# Fitting a nanobody to a bacterial copper ion binding protein

The target, a bacterial copper ion binding protein or one domain of it: MTTTVIRIDGMSCGHCVNWIEQALRRIEGISEAMVDMERQQAKVSFDETTVTNDMMAEAIEKAGYKVAEFIDAG

The starting binder, a 120-residue nanobody: QVQLVETGGGLVQAGGSLRLSCAASGNSKKTDADGWFRQAPGKQRELVAAIFWDDEIGYADSVKGRFTISRDNTKGSVYLQMNSLKPEDTAVYYCAAQEDDGSGTVGVYWGRGTQVTVSS

Predicted structure:
């Protein structure tokens, strides 16, 4: 399991949180997705043998938002 | 696969009302979430209203109190009632749905959009 932080452009409202979290959770291999509206970030825990950064970026962009960058979670 | 088709757009005077409809065709299943987005020329697309699997509903602040999202689970249709329309509501409105497509990836489907124009 690996954790990453993704900065997301275009989150302007609280209900975007649920919309994005649900889109991410549909990826097989994601164990946790937590969107923070104030930070404009998603914290995602995933199985790195099956889930790639490109898959997470695609999910966010298909859901209607833009990925600005991936940030190391530590 | 699922195709989403928006209807109900058009030209309306400020203060007027429109009702948008979004119909799914193909092998539709219960959605995890349904939403209406809009995009005005030169602007970023924004989520206007969403209704989730547990019937939780959210609205953008700019439309709260004027727009109402609803869903007919029998028909698989999603609606956006737009009242007290303002010229700033002018945009292409898109419906979107999240559902399990069986691929192990995001199943987000989009309509092609319907134009809403509000004249002063």
């Amino acid at each position: 399991m690996t954790t990453t932080v993704i900065r997301i452009d275009g989150m302007s409202c609280g209900h975007c949180v649920n919309w994005i979290e649900q889109a991410l959770r549909r990826i097989e291999g994601i164990s946790e997705a937590m969107v923070d509206m104030e930070r404009q970030q998603a914290k995602v825990s995933f199985d790195e043998t099956t889930v790639t950064n490109d898959m997470m970026a695609e999910a966010i962009e298909k859901a209607g938002y833009k990925v600005a960058e991936f940030i190391d979670a530590g | 696969q699922v195709q989403l088709v928006e209807t109900g757009g058009g030209l309306v005077q400020a203060g007027g009302s429109l009702r948008l409809s979004c119909a799914a065709s193909g092998n539709s299943k219960k959605t995890d979430a349904d939403g209406w987005f809009r995009q005005a020329p030169g602007k970023q697309r924004e989520l206007v209203a969403a209704i989730f699997w547990d019937d939780e509903i959210g609205y953008a602040d700019s439309v709260k109190g004027r727009f109402t999202i609803s869903r007919d689970n029998t028909k698989g249709s999603v609606y956006l009632q737009m009242n007290s329309l303002k010229p700033e509501d002018t945009a292409v409105y898109y419906c979107a749905a999240q559902e399990d497509d069986g691929s192990g990836t995001v199943g987000v489907y989009w309509g092609r959009g319907t134009q809403v124009t509000v004249s002063s």

The site spans two helical stretches of the target and their neighboring loops. Target Trp19 is surrounded by binder Ala33, Phe37, Leu47, Phe52, Ala96 and Gln98, drawn from the framework and all three binding loops (CDR1, CDR2 and CDR3). CDR2 also meets target His15 and Asn18, CDR1 reaches target Arg26, and CDR3 extends across to target Ile27, Ala59 and Lys62.

Numbering is sequential along each chain and follows no antibody scheme. All structures and binding outcomes here are computed, not measured. Each mutant is built on the best design so far and compared with it.

## Around target Arg26 and Trp19

The first mutant is D32E+V106L. Binder Asp32 forms a salt bridge with target Arg26, while binder Val106 rests against target Ala23, Ile27 and Ala59. This variant's engagement with the target likely intensifies, and both swaps are kept. Glu32 preserves the salt bridge and also lies along Arg26, while Leu106 contacts target Gln22 and Arg26. Some CDR3 contacts are lost, but binder Gln98 gains a hydrogen bond to Gln22. Arginine has a nonpolar stem beneath its charge, which the longer side chains may cover better.

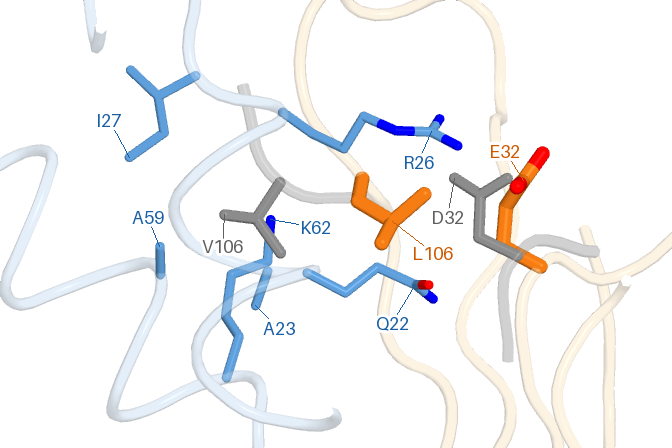
D32E+V106L near target Gln22 and Arg26, with old side chains gray, new ones orange and target residues blue. Here and below, any dashes link polar atoms that lie close in one sampled model; the text counts only contacts that most of the models share.

Let's talk about A33G+A50L+F52L+D100E. Binder Ala33 and Phe52 press on target Trp19, with Phe52 also meeting target Asn18. Binder Ala50 and Asp100 only graze target Trp19 and Arg26, respectively. The combination is predicted to hurt binding and is dropped. Leu50 reaches target His15 and Trp19, but Gly33 and Leu52 no longer fit closely against the tryptophan. Uncovering its broad ring may outweigh the gain, though no single swap can be blamed.

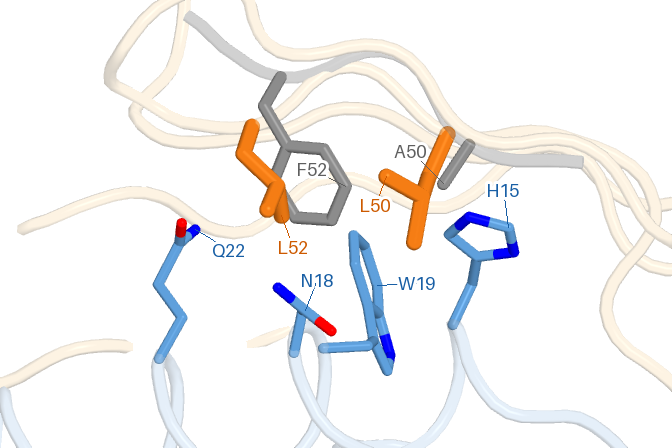
F52L and A50L beside target His15, Asn18, Trp19 and Gln22.

## The flanks at CDR2 and CDR3

Y59G+D100G removes two binder side chains: Tyr59, now only brushing target His15, and Asp100, at the edge of target Arg26. In the computational screen, it is predicted to weaken binding greatly and is discarded. No reliable bound arrangement emerges, so there are no new contacts to read. Glycine allows extra backbone motion, and these two may loosen the binding surface.

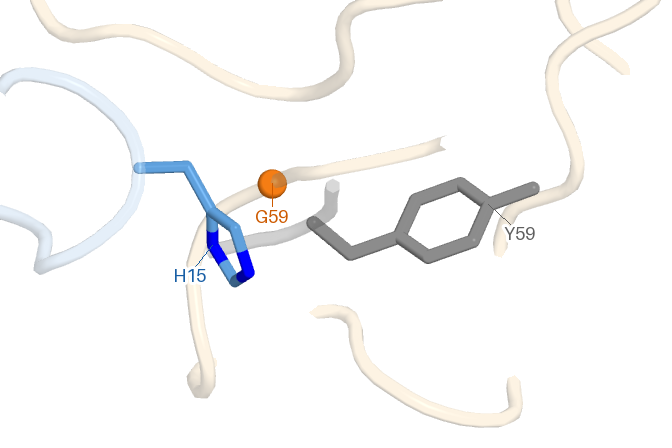
Y59G near target His15, with the mutant laid onto the earlier design's pose.

G104P changes a CDR3 glycine that lightly touches target Arg26 and Glu28. Engagement likely intensifies a great deal, and Pro104 is carried forward. The proline itself makes little contact, but binder Thr105 now settles against target Ile27 and Ala59 and hydrogen-bonds to target Lys62, while binder Leu106 leaves target Gln22. Proline restricts the backbone, so it may hold the loop in a shape that presents its neighbor to the target.

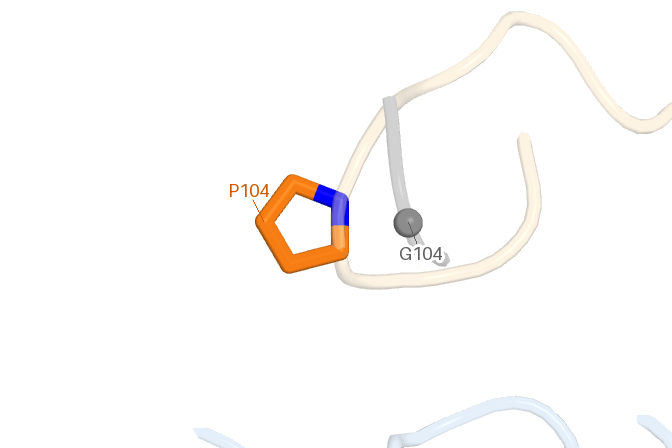
G104P in the binder, with no target residue close enough to be drawn.

## Beside target Trp19 and Lys62

Consider G35K+F52N. Binder Gly35 just reaches target Trp19, and binder Phe52 lies against target Asn18 and Trp19. The pair is expected to hurt binding badly and is not kept. The nanobody cannot be placed with confidence. A long, charged lysine may crowd the tryptophan, while asparagine offers little of phenylalanine's nonpolar surface.

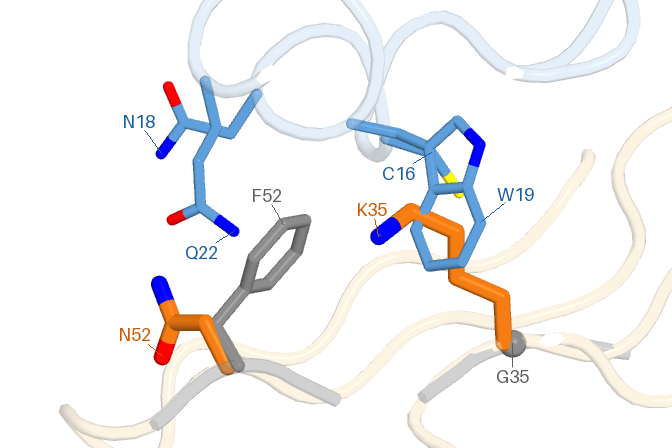
G35K+F52N laid onto the earlier design's pose, near target Cys16, Asn18, Trp19 and Gln22.

T105M replaces the binder threonine that touches target Ile27 and Ala59 and hydrogen-bonds to target Lys62 through both backbone and side chain. The screen predicts much weaker binding, so Thr105 stays. Methionine keeps the packing and adds target Glu58, but both bonds to Lys62 vanish, as does one from the backbone of binder Leu106. Losing that hold on the lysine, with nothing to replace it, is the likely cost.

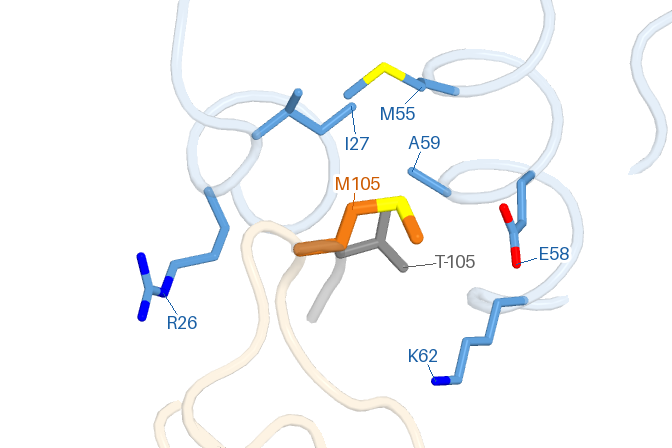
T105M among target Ile27, Met55, Glu58, Ala59 and Lys62.

D34T alters a CDR1 aspartate that scarcely contacts target Trp19. Engagement likely fades sharply, and the swap is set aside. Threonine touches Trp19 just as lightly. Farther away, binder Glu46 loses a hydrogen bond to target Ser12, and binder Thr105 loses its packing with target Ala59 and a bond to target Lys62. The local contacts do not explain the result, which suggests an indirect effect.

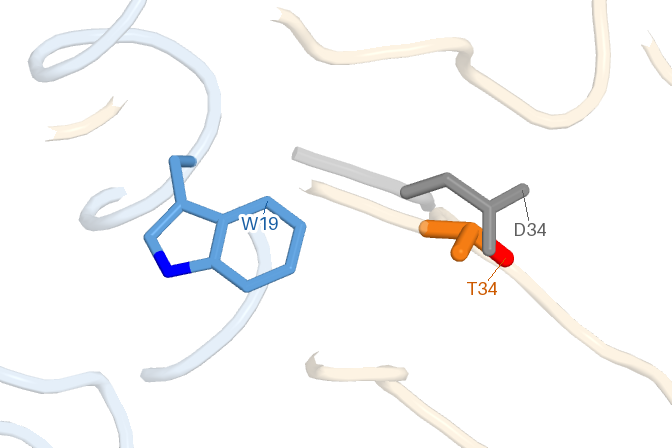
D34T next to target Trp19.

## Along the target from His15 to Arg26

Next comes Y59V+Q98W+D100S+T105Y. Binder Tyr59 skims the region around target His15, and binder Gln98 lies against target Trp19, bonding to its backbone and to target Gln22. Binder Asp100 now forms a salt bridge with target Arg26, and binder Thr105 holds target Ile27, Ala59 and Lys62. This set is predicted to hurt binding severely and is dropped. No dependable complex results. Plausibly, two bulky rings are hard to accommodate while several polar links are being removed.

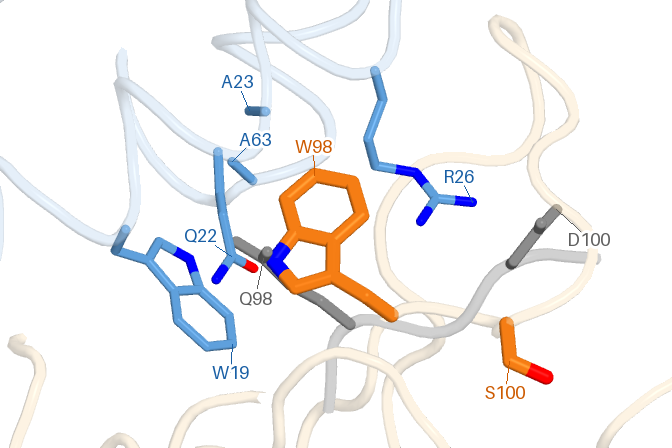
Q98W and D100S with target Trp19, Gln22, Ala23 and Arg26.

G58D+Q98A changes that same glutamine along with binder Gly58, which grazes target His15 and Cys16. The computed result is much weaker binding, and neither swap is retained. Asp58 hydrogen-bonds to target Asn18, but Ala98 makes no lasting contact. Binder Glu32 loses a backbone bond to target Gln22, and target Trp19 trades contact with binder Leu47 for binder Ala50. Alanine is probably too short and nonpolar to do the glutamine's job.

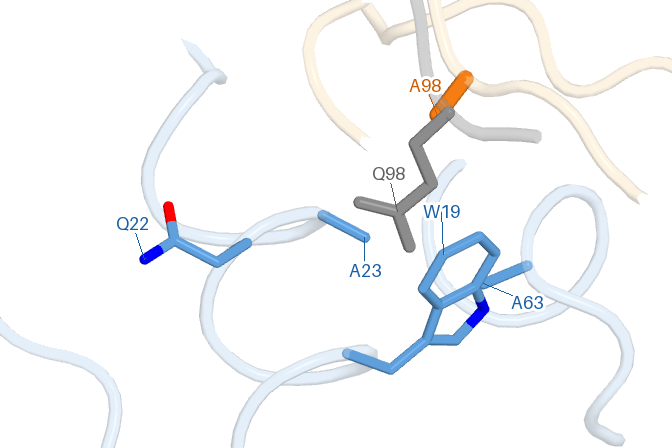
Q98A with target Trp19, Gln22, Ala23 and Ala63.

G58D alone replaces the glycine near target His15 and Cys16 while leaving binder Gln98 intact. Engagement likely fades, so Gly58 remains. Asp58 again bonds to target Asn18, and binder Arg45 and Ala50 gain contacts, while binder Glu46 loses its bond to target Ser12. These changes do not clearly explain the decline. It is milder than with G58D+Q98A, however, which supports a real contribution from Gln98.

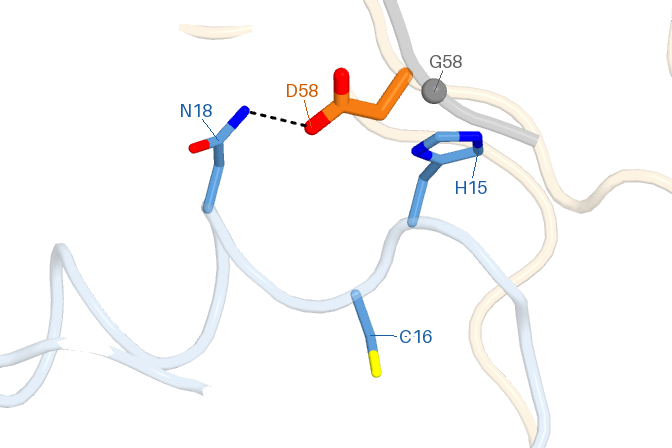
G58D beside target His15, Cys16 and Asn18.

Now take A33V+G35A+E56T+G107K. Binder Ala33 rests on target Trp19, which binder Gly35 only brushes. Binder Glu56 hydrogen-bonds to target Asn18, and binder Gly107 just reaches target Lys62. The swaps are expected to hurt binding greatly and are left behind. The bound position is uncertain, but larger side chains may crowd Trp19, and Lys107 would put one positive charge near another.

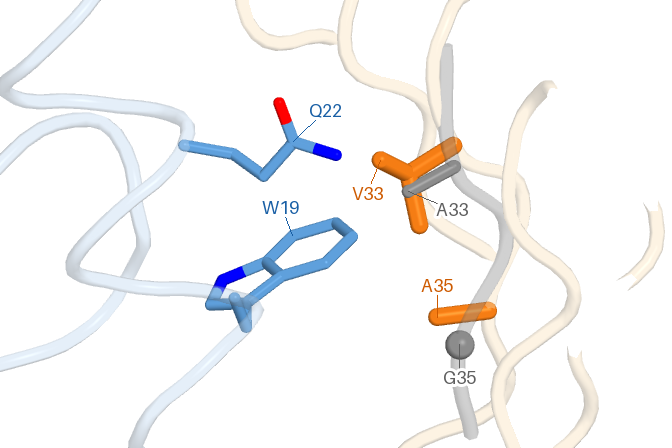
A33V and G35A near target Trp19 and Gln22.

A50I+Y59L+Q98I+T105F puts hydrophobic side chains at four binder positions. Ala50 and Tyr59 make only glancing contacts around target Cys16, whereas Gln98 bonds to target Trp19 and Gln22, and Thr105 to target Lys62. The screen predicts far weaker binding, and the mutant is discarded. It yields no trustworthy placement. Isoleucine and phenylalanine side chains cannot make those hydrogen bonds, which may be part of the reason.

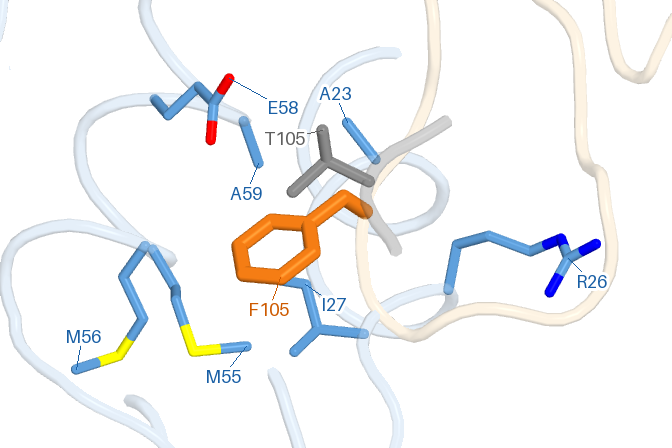
T105F laid onto the earlier design's pose, near target Ile27, Met55, Glu58 and Ala59.

G58Y+A96D changes binder Gly58, on the fringe of target His15 and Cys16, and binder Ala96, which sits against target Trp19. Engagement likely fades steeply, and both swaps are dropped. With no convincing complex to inspect, one can only infer that burying a charge beside tryptophan is costly, or that the tyrosine lacks room.

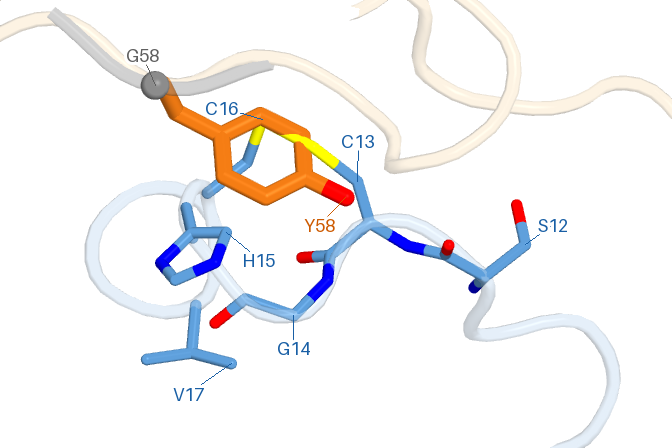
G58Y laid onto the earlier design's pose, beside target Ser12 through Val17.

Let's look at D100E, which lengthens the binder side chain that forms a salt bridge with target Arg26. It is predicted to hurt binding greatly, so Asp100 stays. Glu100 finds no stable partner. Binder Gln98 and Glu99 gain contacts with target Ala23 and Arg26, respectively, but hydrogen bonds to target Gln22 and Ser12 disappear. Since the charge is unchanged, reach and geometry probably matter here.

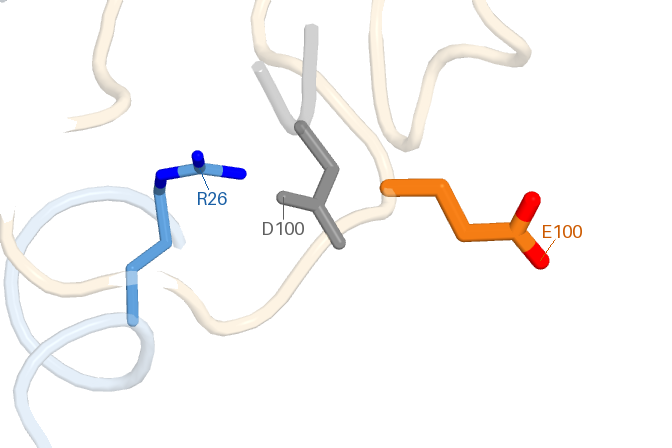
D100E beside target Arg26.

## Across the three binder loops

D34T+G58D+T105M+G107D touches every CDR. Binder Asp34 grazes target Trp19, Gly58 skims target His15 and Cys16, and Gly107 brushes target Lys62. Binder Thr105 bonds to that lysine and rests on target Ile27 and Ala59. In the screen, this mutant is predicted to strengthen binding, and all four swaps are carried forward.

Asp107 forms a salt bridge with Lys62, and Met105 spreads across target Ile27, Met55, Glu58 and Ala59. Binder Asp58 contacts His15 and bonds to target Asn18, while Thr34 still hardly touches Trp19. Binder Pro104 gains a backbone-to-backbone bond with target Glu28, although binder Glu46 and Leu106 each lose a hydrogen bond.

Three of these swaps lower predicted binding on their own. Perhaps Asp107 restores the hold on Lys62 that Met105 gives up, letting methionine's wider packing pay off. G107D is never tested alone, so the credit belongs to the combination.

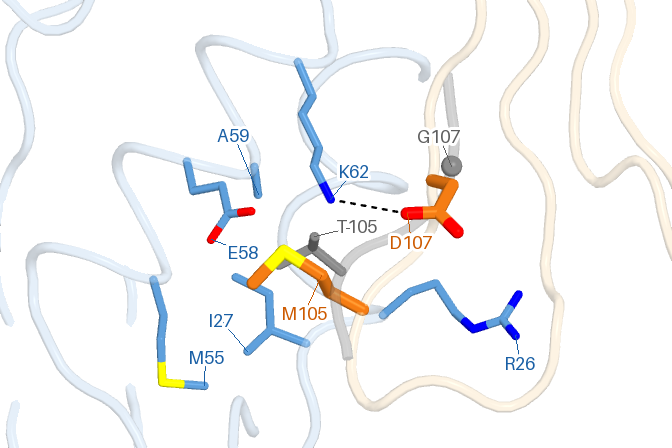
T105M and G107D with target Ile27, Met55, Glu58, Ala59 and Lys62.

K29S+D55G replaces binder Lys29 in CDR1 and Asp55 in CDR2, neither of which consistently touches the target. Engagement likely remains steady, and the swaps are not adopted. The new residues make no lasting contact either, which probably explains the result, although binder Leu106 regains contact with target Gln22.

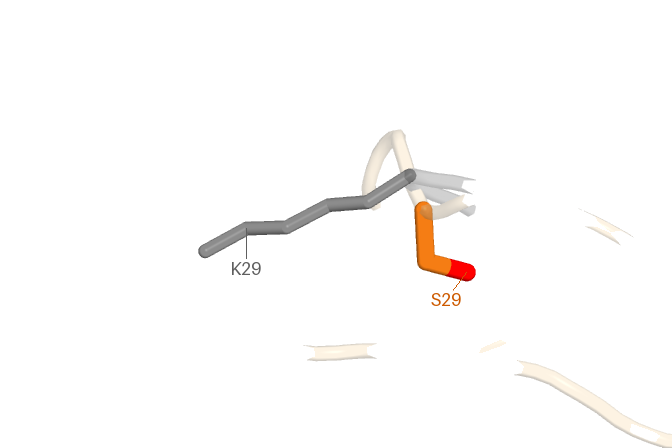
K29S in the binder, with no target residue near enough to be shown.

## The whole interface

The best design overall carries D32E+D34T+G58D+G104P+T105M+V106L+G107D. It is predicted to bind far better than the start, and its interface is modelled with confidence.

Its sequence: QVQLVETGGGLVQAGGSLRLSCAASGNSKKTEATGWFRQAPGKQRELVAAIFWDDEIDYADSVKGRFTISRDNTKGSVYLQMNSLKPEDTAVYYCAAQEDDGSPMLDVYWGRGTQVTVSS

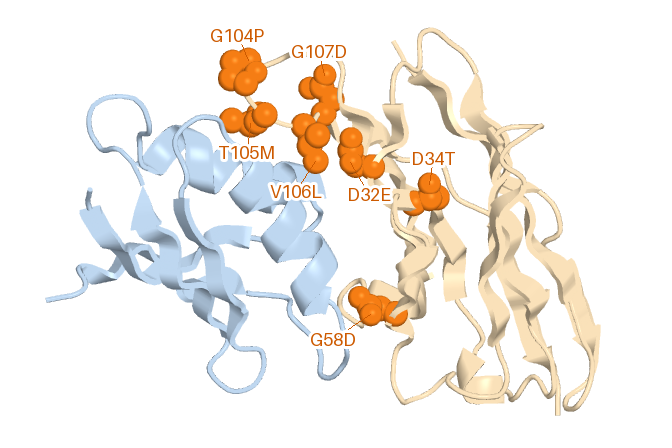
The whole final complex, with the target pale blue, the binder pale orange and side chains that differ from the start as orange spheres.

The predictions favor a snug, largely nonpolar cradle for target Trp19: small residues at binder positions 33, 35 and 96, enclosed by Phe37, Leu47 and Phe52. Binder Gln98 adds hydrogen bonds to the tryptophan's backbone and to target Gln22. For target Arg26, they favor acids of suitable length, binder Glu32 and Asp100, with Leu106 packed alongside.

In CDR3, they favor proline at 104, packing from position 105 onto target Ile27 and Ala59, and a polar partner for target Lys62. Binder Thr105 can fill both contact roles, while the best design divides them between Met105 and Asp107, in company with Thr34 and Asp58.

They disfavor mutants that crowd, charge or uncover the Trp19 cradle, replace binder Gln98, lengthen binder Asp100, or remove bonds to target Lys62 without a substitute. These preferences depend on context, since a swap predicted to weaken binding alone can still belong to a better combination.